# Mutating a nanobody against a DUF1934 protein

The target was a DUF1934 domain-containing protein from a Clostridiales bacterium.

Target sequence: MTKNVMISIRGFELGEPGEDITVEAKGDYHYVNGKHYIRYDETTDEPGKVTNNIIKISPNQIEIIKKGVANTTMIFDLDNVTIANYKVPYGQLLLEIDTYLMNIHISDELITVLLNYRLKSNNEVISSNQTEIKVNPDR

Starting nanobody, numbered sequentially rather than by an antibody scheme: QVQLQESGGGLVQAGGSLRLSCAASGSSIRNKIVGWYRQAPGKQREFVAISILGSEKYAGSVKGRFTISRDNAKNTVYLQMNSLEPEDTAVYYCNVLRFFYFYWGQGTQVTVSA

Co-folded model of the target and the binder:
Amino acid sequence: MTKNVMISIRGFELGEPGEDITVEAKGDYHYVNGKHYIRYDETTDEPGKVTNNIIKISPNQIEIIKKGVANTTMIFDLDNVTIANYKVPYGQLLLEIDTYLMNIHISDELITVLLNYRLKSNNEVISSNQTEIKVNPDR
Amino acid sequence: QVQLQESGGGLVQAGGSLRLSCAASGSSIRNKIVGWYRQAPGKQREFVAISILGSEKYAGSVKGRFTISRDNAKNTVYLQMNSLEPEDTAVYYCNVLRFFYFYWGQGTQVTVSA
Repeated sequence: MTKNVMISIRGFELGEPGEDITVEAKGDYHYVNGKHYIRYDETTDEPGKVTNNIIKISPNQIEIIKKGVANTTMIFDLDNVTIANYKVPYGQLLLEIDTYLMNIHISDELITVLLNYRLKSNNEVISSNQTEIKVNPDR
Repeated sequence: QVQLQESGGGLVQAGGSLRLSCAASGSSIRNKIVGWYRQAPGKQREFVAISILGSEKYAGSVKGRFTISRDNAKNTVYLQMNSLEPEDTAVYYCNVLRFFYFYWGQGTQVTVSA
């Protein structure tokens, strides 16, 4: 994988009508201490405001860290329901992430992550989601 | 792509009421985390109300006067604003949280005159 990368993220809600969410970005790739780090920025509807993203890929865990207009750390783990503290202006949301499918493929020319998870609050399901992350060299 | 369209803003005298609507397309609002925020001239966007699975939270300045609600069949979020004060003058934005992203409407102007 090159230092400069193209990131493509597709998300959709299982069993609900609606359009997919698609994110396309350029970013950075690093391999440190057995973990794959992908960094990219997202623009918002507020001028001059960005969200910095870090995706950390471990053999058994995906971690996504968002800092900026919204601040949260999301952990995807097949063995545990994890808690995201999603900080917003004048408050916070405690969201449960119940991951039940995680496929990771890593090669020099392609990284893919496929996640199926339920997002919950107080053990009630908000949504059932599939997220696909693709990372390609940016040559 | 989720799109949100606010409506129902306007000019109202202090003590009056307005009902804001936020029509969503491109995603269902059913069970989603939805909210209302506002931005007064020269100020930062501030929290007004949020709805999570039938639970609601309000900013202290609007508690008891404003009510967030939704109609899933119309895919629409509402903000009922009662006992309006000049300090409530702002552009009001709805949002929805989807895949840990906030999607915002374009806003609707509310002006409360003395």

All structures and binding changes described here were computed, not measured in the laboratory.

1. The predicted affinity for L53->K, F99->L and Y101->L was compromised. In CDR3, Y101 had hydrogen-bonded to target E42 and K66, which leucine, lacking a hydroxyl, could not do. In CDR2, K53 gave up leucine's packing against target E124 and I126. L99 kept most of the phenylalanine's contacts, so the other losses were likelier causes.

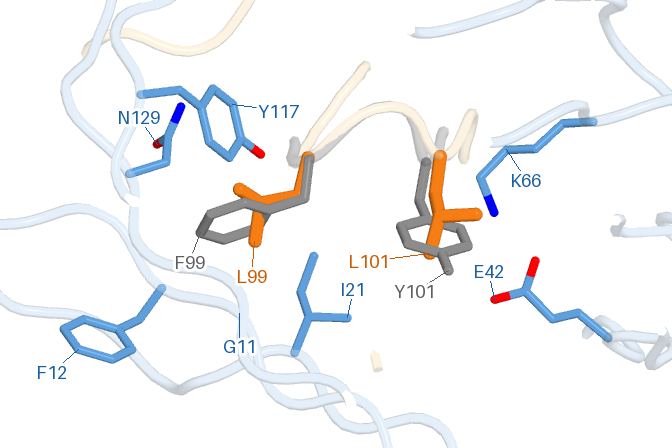
F99->L and Y101->L near target F12, I21, E42 and K66, with old side chains gray, new ones orange and target residues blue. The close-ups each come from a single predicted structure, whose polar contacts are dashed; the description keeps to bonds found in a majority of the models.

2. With G26->P, N31->W and R98->V, the modelled hold on the target was looser. Binder G26 and R98 had both hydrogen-bonded to the backbone of target E19. Proline has no amide hydrogen and valine no polar side chain, and both bonds vanished as the nanobody shifted. W31, in CDR1, still lay against target I126. Releasing the E19 loop may have contributed.

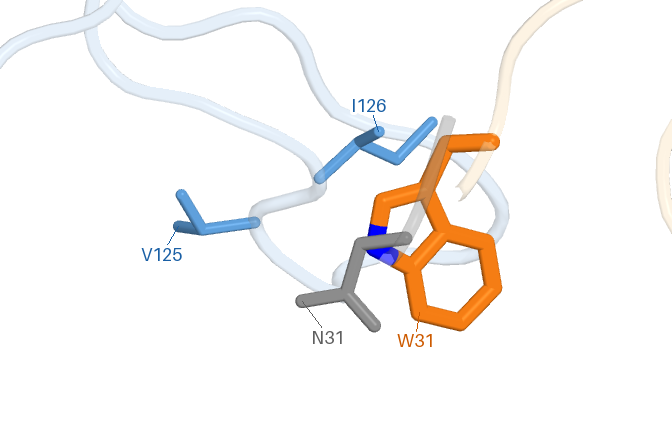
N31->W beside target V125 and I126.

3. According to the prediction, the K32->W and F100->Y variant bound worse than the working design. W32 lost lysine's salt bridge to target E13. Binder F100 had nestled among target M74, Y86, L95, I97, Y117 and L119, whereas tyrosine packed only against K66 and M74. This largely nonpolar pocket may have accommodated a hydroxyl poorly, although either mutation could have been responsible.

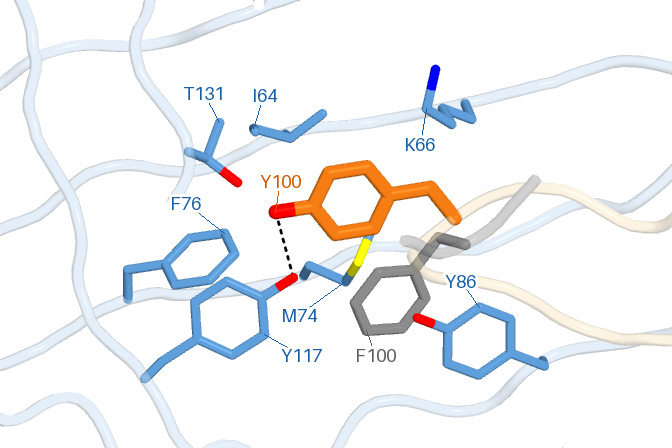
F100->Y with target K66, M74, Y86 and Y117.

4. The predicted affinity for R30->K, L97->M and F99->L was essentially unaltered, and the starting sequence remained the working design. Binder R30 had only grazed the target, M97 took over leucine's contact with target Y86, and L99 still met target G11, F12, I21 and N129. These conservative exchanges largely preserved the packing.

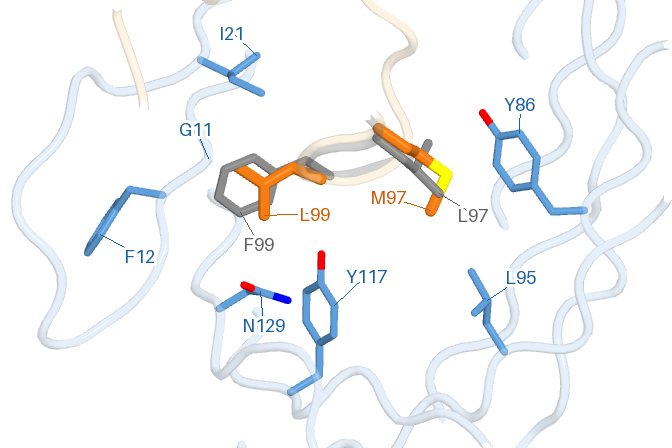
F99->L and L97->M with target F12, I21, Y86 and N129.

5. The mutations N31->W, K32->E and F99->H left the modelled hold far looser. No reliable binding arrangement emerged, so new contacts could not be read. Glutamate at binder position 32 would face its former salt-bridge partner, target E13, with like charge, making repulsion a plausible but unisolated cause.

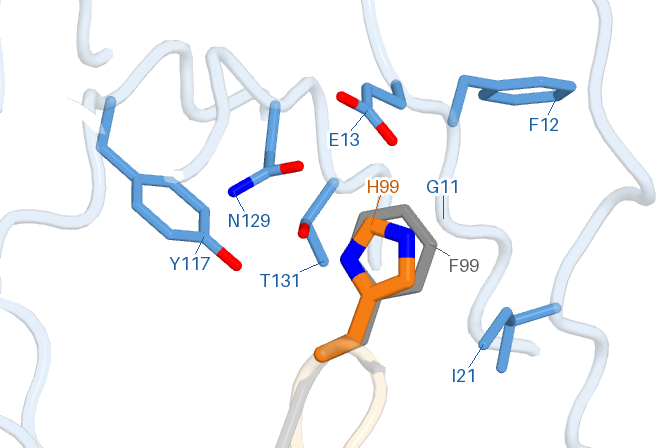
F99->H with target F12, E13, I21 and N129.

6. The K32->M, F100->I and F102->V variant was predicted to bind far worse than the working design. The model could not place it with confidence. The mutations removed the charge paired with target E13, the ring in the M74 pocket and the ring against target Y86 and V88. Smaller, branched side chains presumably could not fill the same space.

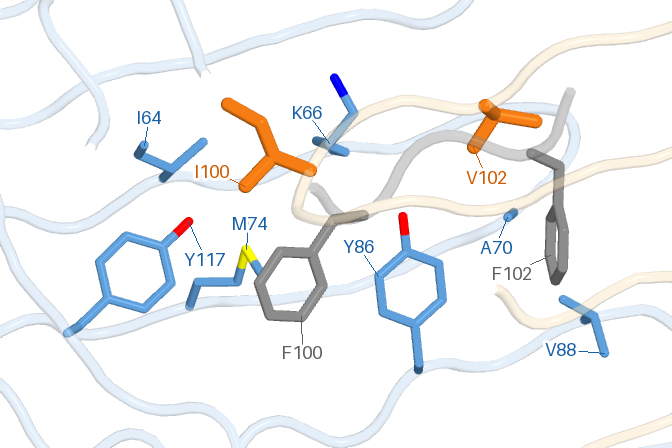
F100->I and F102->V with target M74, Y86, V88 and Y117.

7. For S28->Y, I52->W and F99->L, the computed affinity was compromised. Y28 gained packing against target P17, W52 retained the contact with target L93, and L99 behaved as before. Binder I33 lost target I126, perhaps because the added bulk displaced it, but the contacts offered no clear explanation.

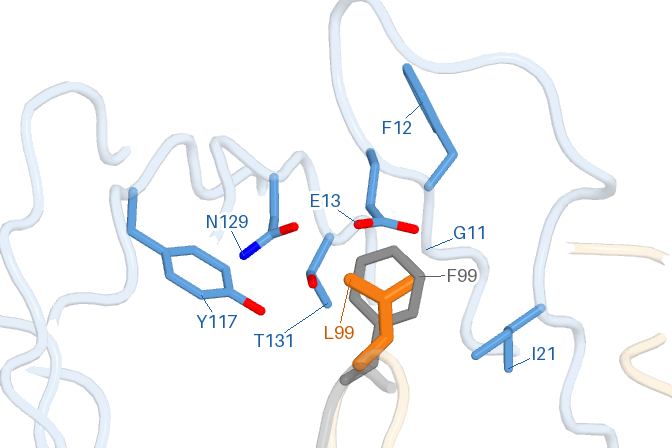
F99->L with target G11, F12, I21 and N129.

8. With N31->K, F99->H and Y101->L, the predicted hold was looser. H99 added hydrogen bonds to target N129 and the F12 backbone. However, L101 again lost the bonds to target E42 and K66, and binder positions 31 and 33 both drew away from target I126. The new polar contacts apparently did not compensate.

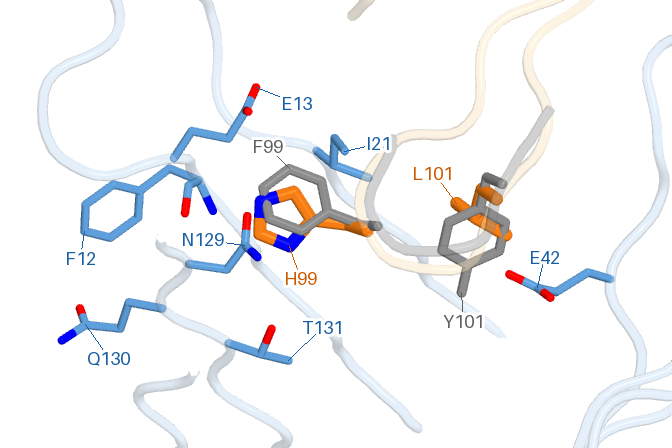
F99->H and Y101->L with target F12, I21, E42 and N129.

9. According to the prediction, the I52->L, L53->R and K57->I variant bound better, and it became the working design. All three mutations lay in CDR2. K57 had only brushed target Y90, whereas isoleucine packed across V88, Y90, G91, Q92 and L93, a surface suited to a nonpolar side chain. R53 formed a salt bridge with target E124 while keeping I126, and L52 moved from target L93 to L95. The nanobody shifted, and binder Y101 lost its bond to target K66. Both packing and charge pairing probably helped, though their shares were unresolved.

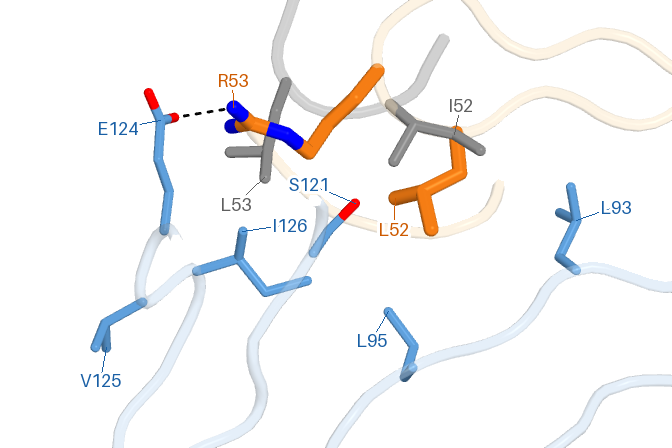
L53->R and I52->L with target L93, L95, E124 and I126.

10. The predicted affinity for R30->K, L97->M and F99->L was improved, and all three were carried forward. K30 made no lasting contact, while M97 and L99 kept their predecessors' partners. The gains lay nearby: binder R98 formed a salt bridge with target E13, F100 met target Y117, and Y101 met target K66. The same mutations had been neutral in step 4, suggesting that their value depended on the arrangement adopted in step 9.

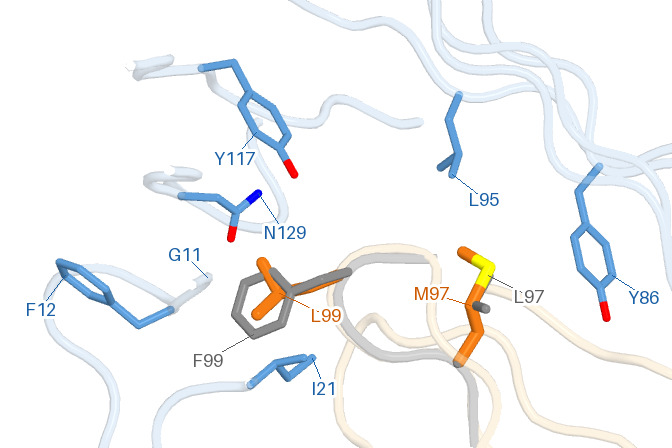
F99->L and L97->M with target F12, I21, Y86 and L95.

11. After I29->V and S55->T, the modelled hold was neither tighter nor looser, and neither mutation was kept. Binder position 29 had no steady partner in either form. Threonine's extra methyl group let CDR2 position 55 pack against target L93, which L52 also regained, but these additions brought no clear benefit.

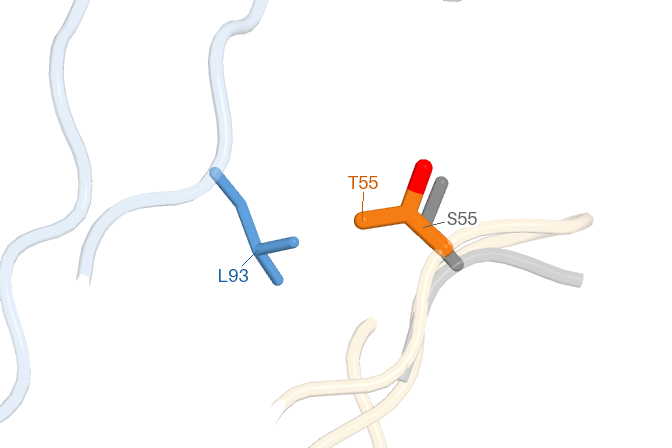
S55->T beside target L93.

12. The S55->T and F102->P variant was predicted to bind better and became the working design. T55 again met target L93. P102 gave up phenylalanine's packing against target A70 and Y86 and only skimmed T44 and V69. Meanwhile, binder L52 gained target L93 and I126, and M97 gained V69, although some other CDR3 contacts lapsed. Because T55 had brought no gain in step 11, proline probably mattered, alone or with it, perhaps by restricting the shape of CDR3.

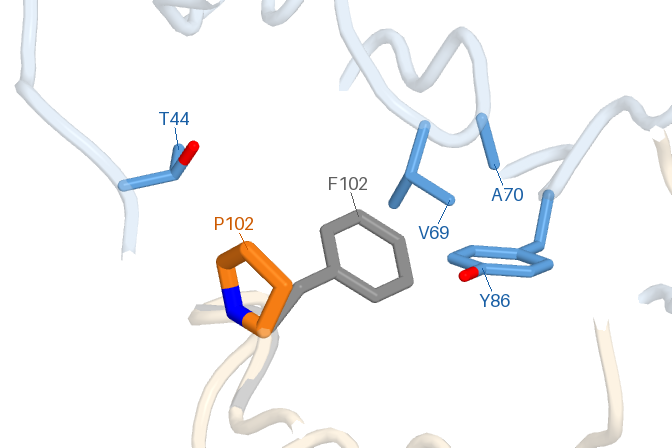
F102->P with target T44, V69, A70 and Y86.

13. For R53->Y, R98->K and F100->D, the predicted affinity was compromised. Y53 and K98 lost the salt bridges to target E124 and E13, respectively. D100 kept target K66 and M74 but no longer reached T72, Y86, L95 or L119. A short, charged side chain was probably a poor filler for that pocket.

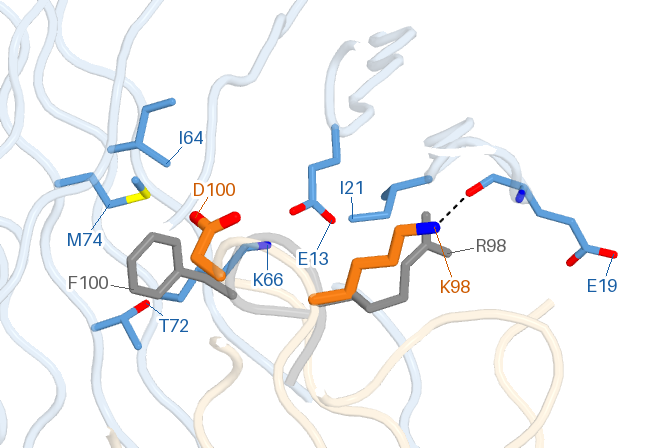
F100->D and R98->K with target E13, E19, K66 and M74.

14. With G26->Q, R98->F and Y101->W, the computed hold was looser. Q26 stayed peripheral. W101 made extensive contacts, including hydrogen bonds to target Y40 and E42. F98, however, lost arginine's bonds to target E13 and E19 and lay against acidic D20, while CDR2 packing on target E124 and I126 diminished. These losses apparently outweighed the larger ring's gains.

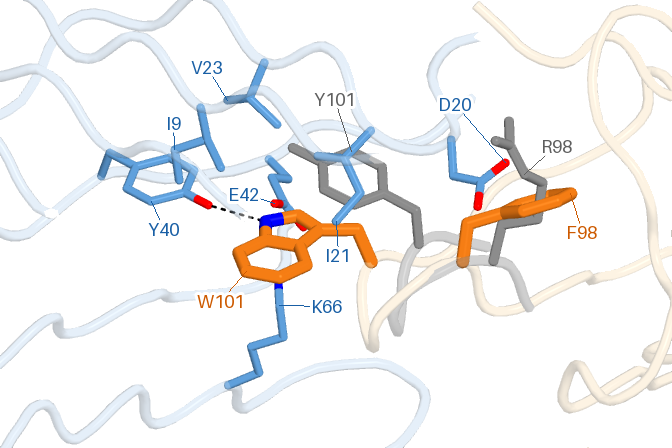
Y101->W and R98->F with target D20, I21, Y40 and E42.

15. According to the prediction, the G26->S and Y101->R variant bound about as well as the working design, which was retained. S26, like glycine, scarcely met target G18. R101 added a salt bridge to target E42 and a hydrogen bond to the T43 backbone, but binder F100 lost target Y86 and M97 lost V69. The polar gains and packing losses may have cancelled.

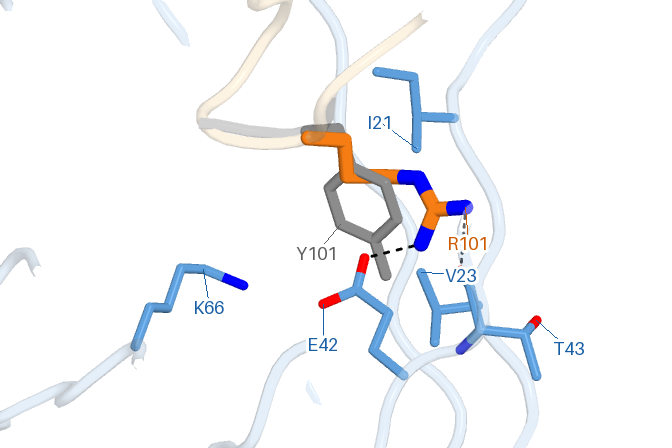
Y101->R with target I21, E42 and T43.

16. The predicted affinity for N31->S, I33->Y and R98->K was severely compromised. S31 kept target I126, and K98 again lost the bridge to target E13. In CDR1, Y33 kept target Y86 and L93, added L95 and hydrogen-bonded to the L93 backbone, but binder L52 lost target L93 and I126. The larger ring may have crowded its neighbour off this surface.

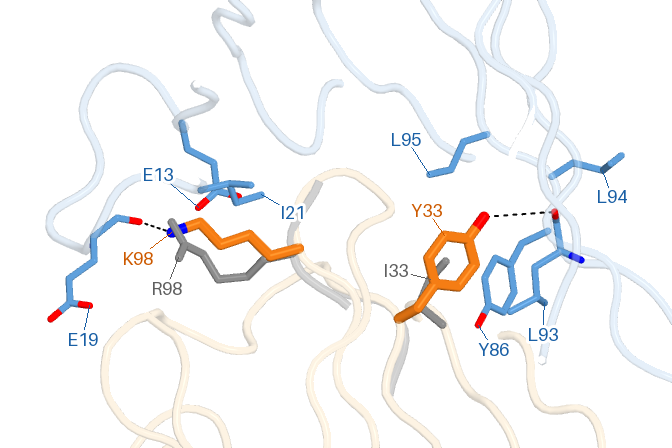
I33->Y and R98->K with target E13, Y86, L93 and L95.

17. With A59->S and R98->K, the modelled hold was neither tighter nor looser, and the working design stood. S59, in CDR2, still rested on target Y90. K98 lost the bridge to target E13 but kept I21 and the E19 backbone bond. That bridge thus seemed dispensable, pointing to the accompanying mutations in steps 13 and 16.

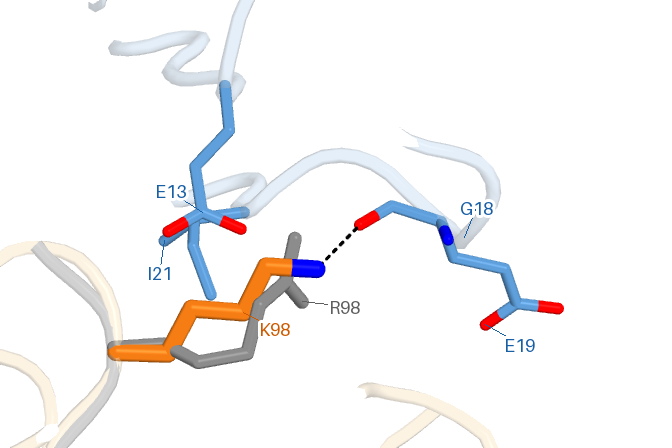
R98->K with target E13, E19 and I21.

18. The I57->V, L99->Y and Y101->N variant was predicted to bind far worse than the working design. V57, one carbon shorter, retained only target Y90 from isoleucine's broad patch. Y99 lost target F12 and E13, and N101 gained a hydrogen bond to target K66. Reduced packing in both CDR2 and CDR3 was a likely cause.

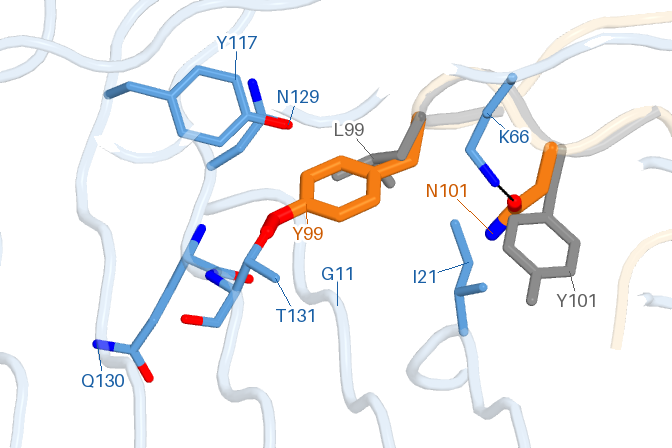
L99->Y and Y101->N with target I21, K66 and N129.

The best design was that of step 12, carrying R30->K, I52->L, L53->R, S55->T, K57->I, L97->M, F99->L and F102->P. It was predicted to bind far better than the starting nanobody, with a confidently modelled interface.

Final sequence: QVQLQESGGGLVQAGGSLRLSCAASGSSIKNKIVGWYRQAPGKQREFVAISLRGTEIYAGSVKGRFTISRDNAKNTVYLQMNSLEPEDTAVYYCNVMRLFYPYWGQGTQVTVSA

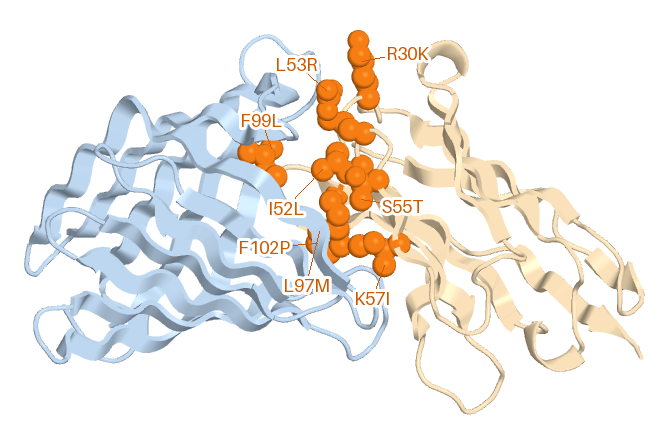
The final complex, with the target pale blue, the nanobody pale orange and side chains that differ from the start as orange spheres.

The predictions favored close nonpolar packing over the target surface from Y86 to L95, supplied by binder I33, F47, I50, L52, T55, I57 and M97. In CDR3 they favored F100 in the pocket around target M74, L95 and L119, leucine at 99 against target F12, I21 and N129, and proline at 102 in the final context. Positive side chains suited the acidic margins: binder K32 at target E13, R53 at E124, and arginine or lysine at 98 beside the E19 backbone. Position 101 accepted tyrosine or arginine.

The predictions disfavored variants that replaced F100, removed the positive charge at binder position 32 or 98, put large aromatic rings at 33 or 52, or shortened I57. These mutations were always made alongside others, so each warning remained an inference. Additional hydrogen bonds brought no predicted gain in several variants that also lost nonpolar packing.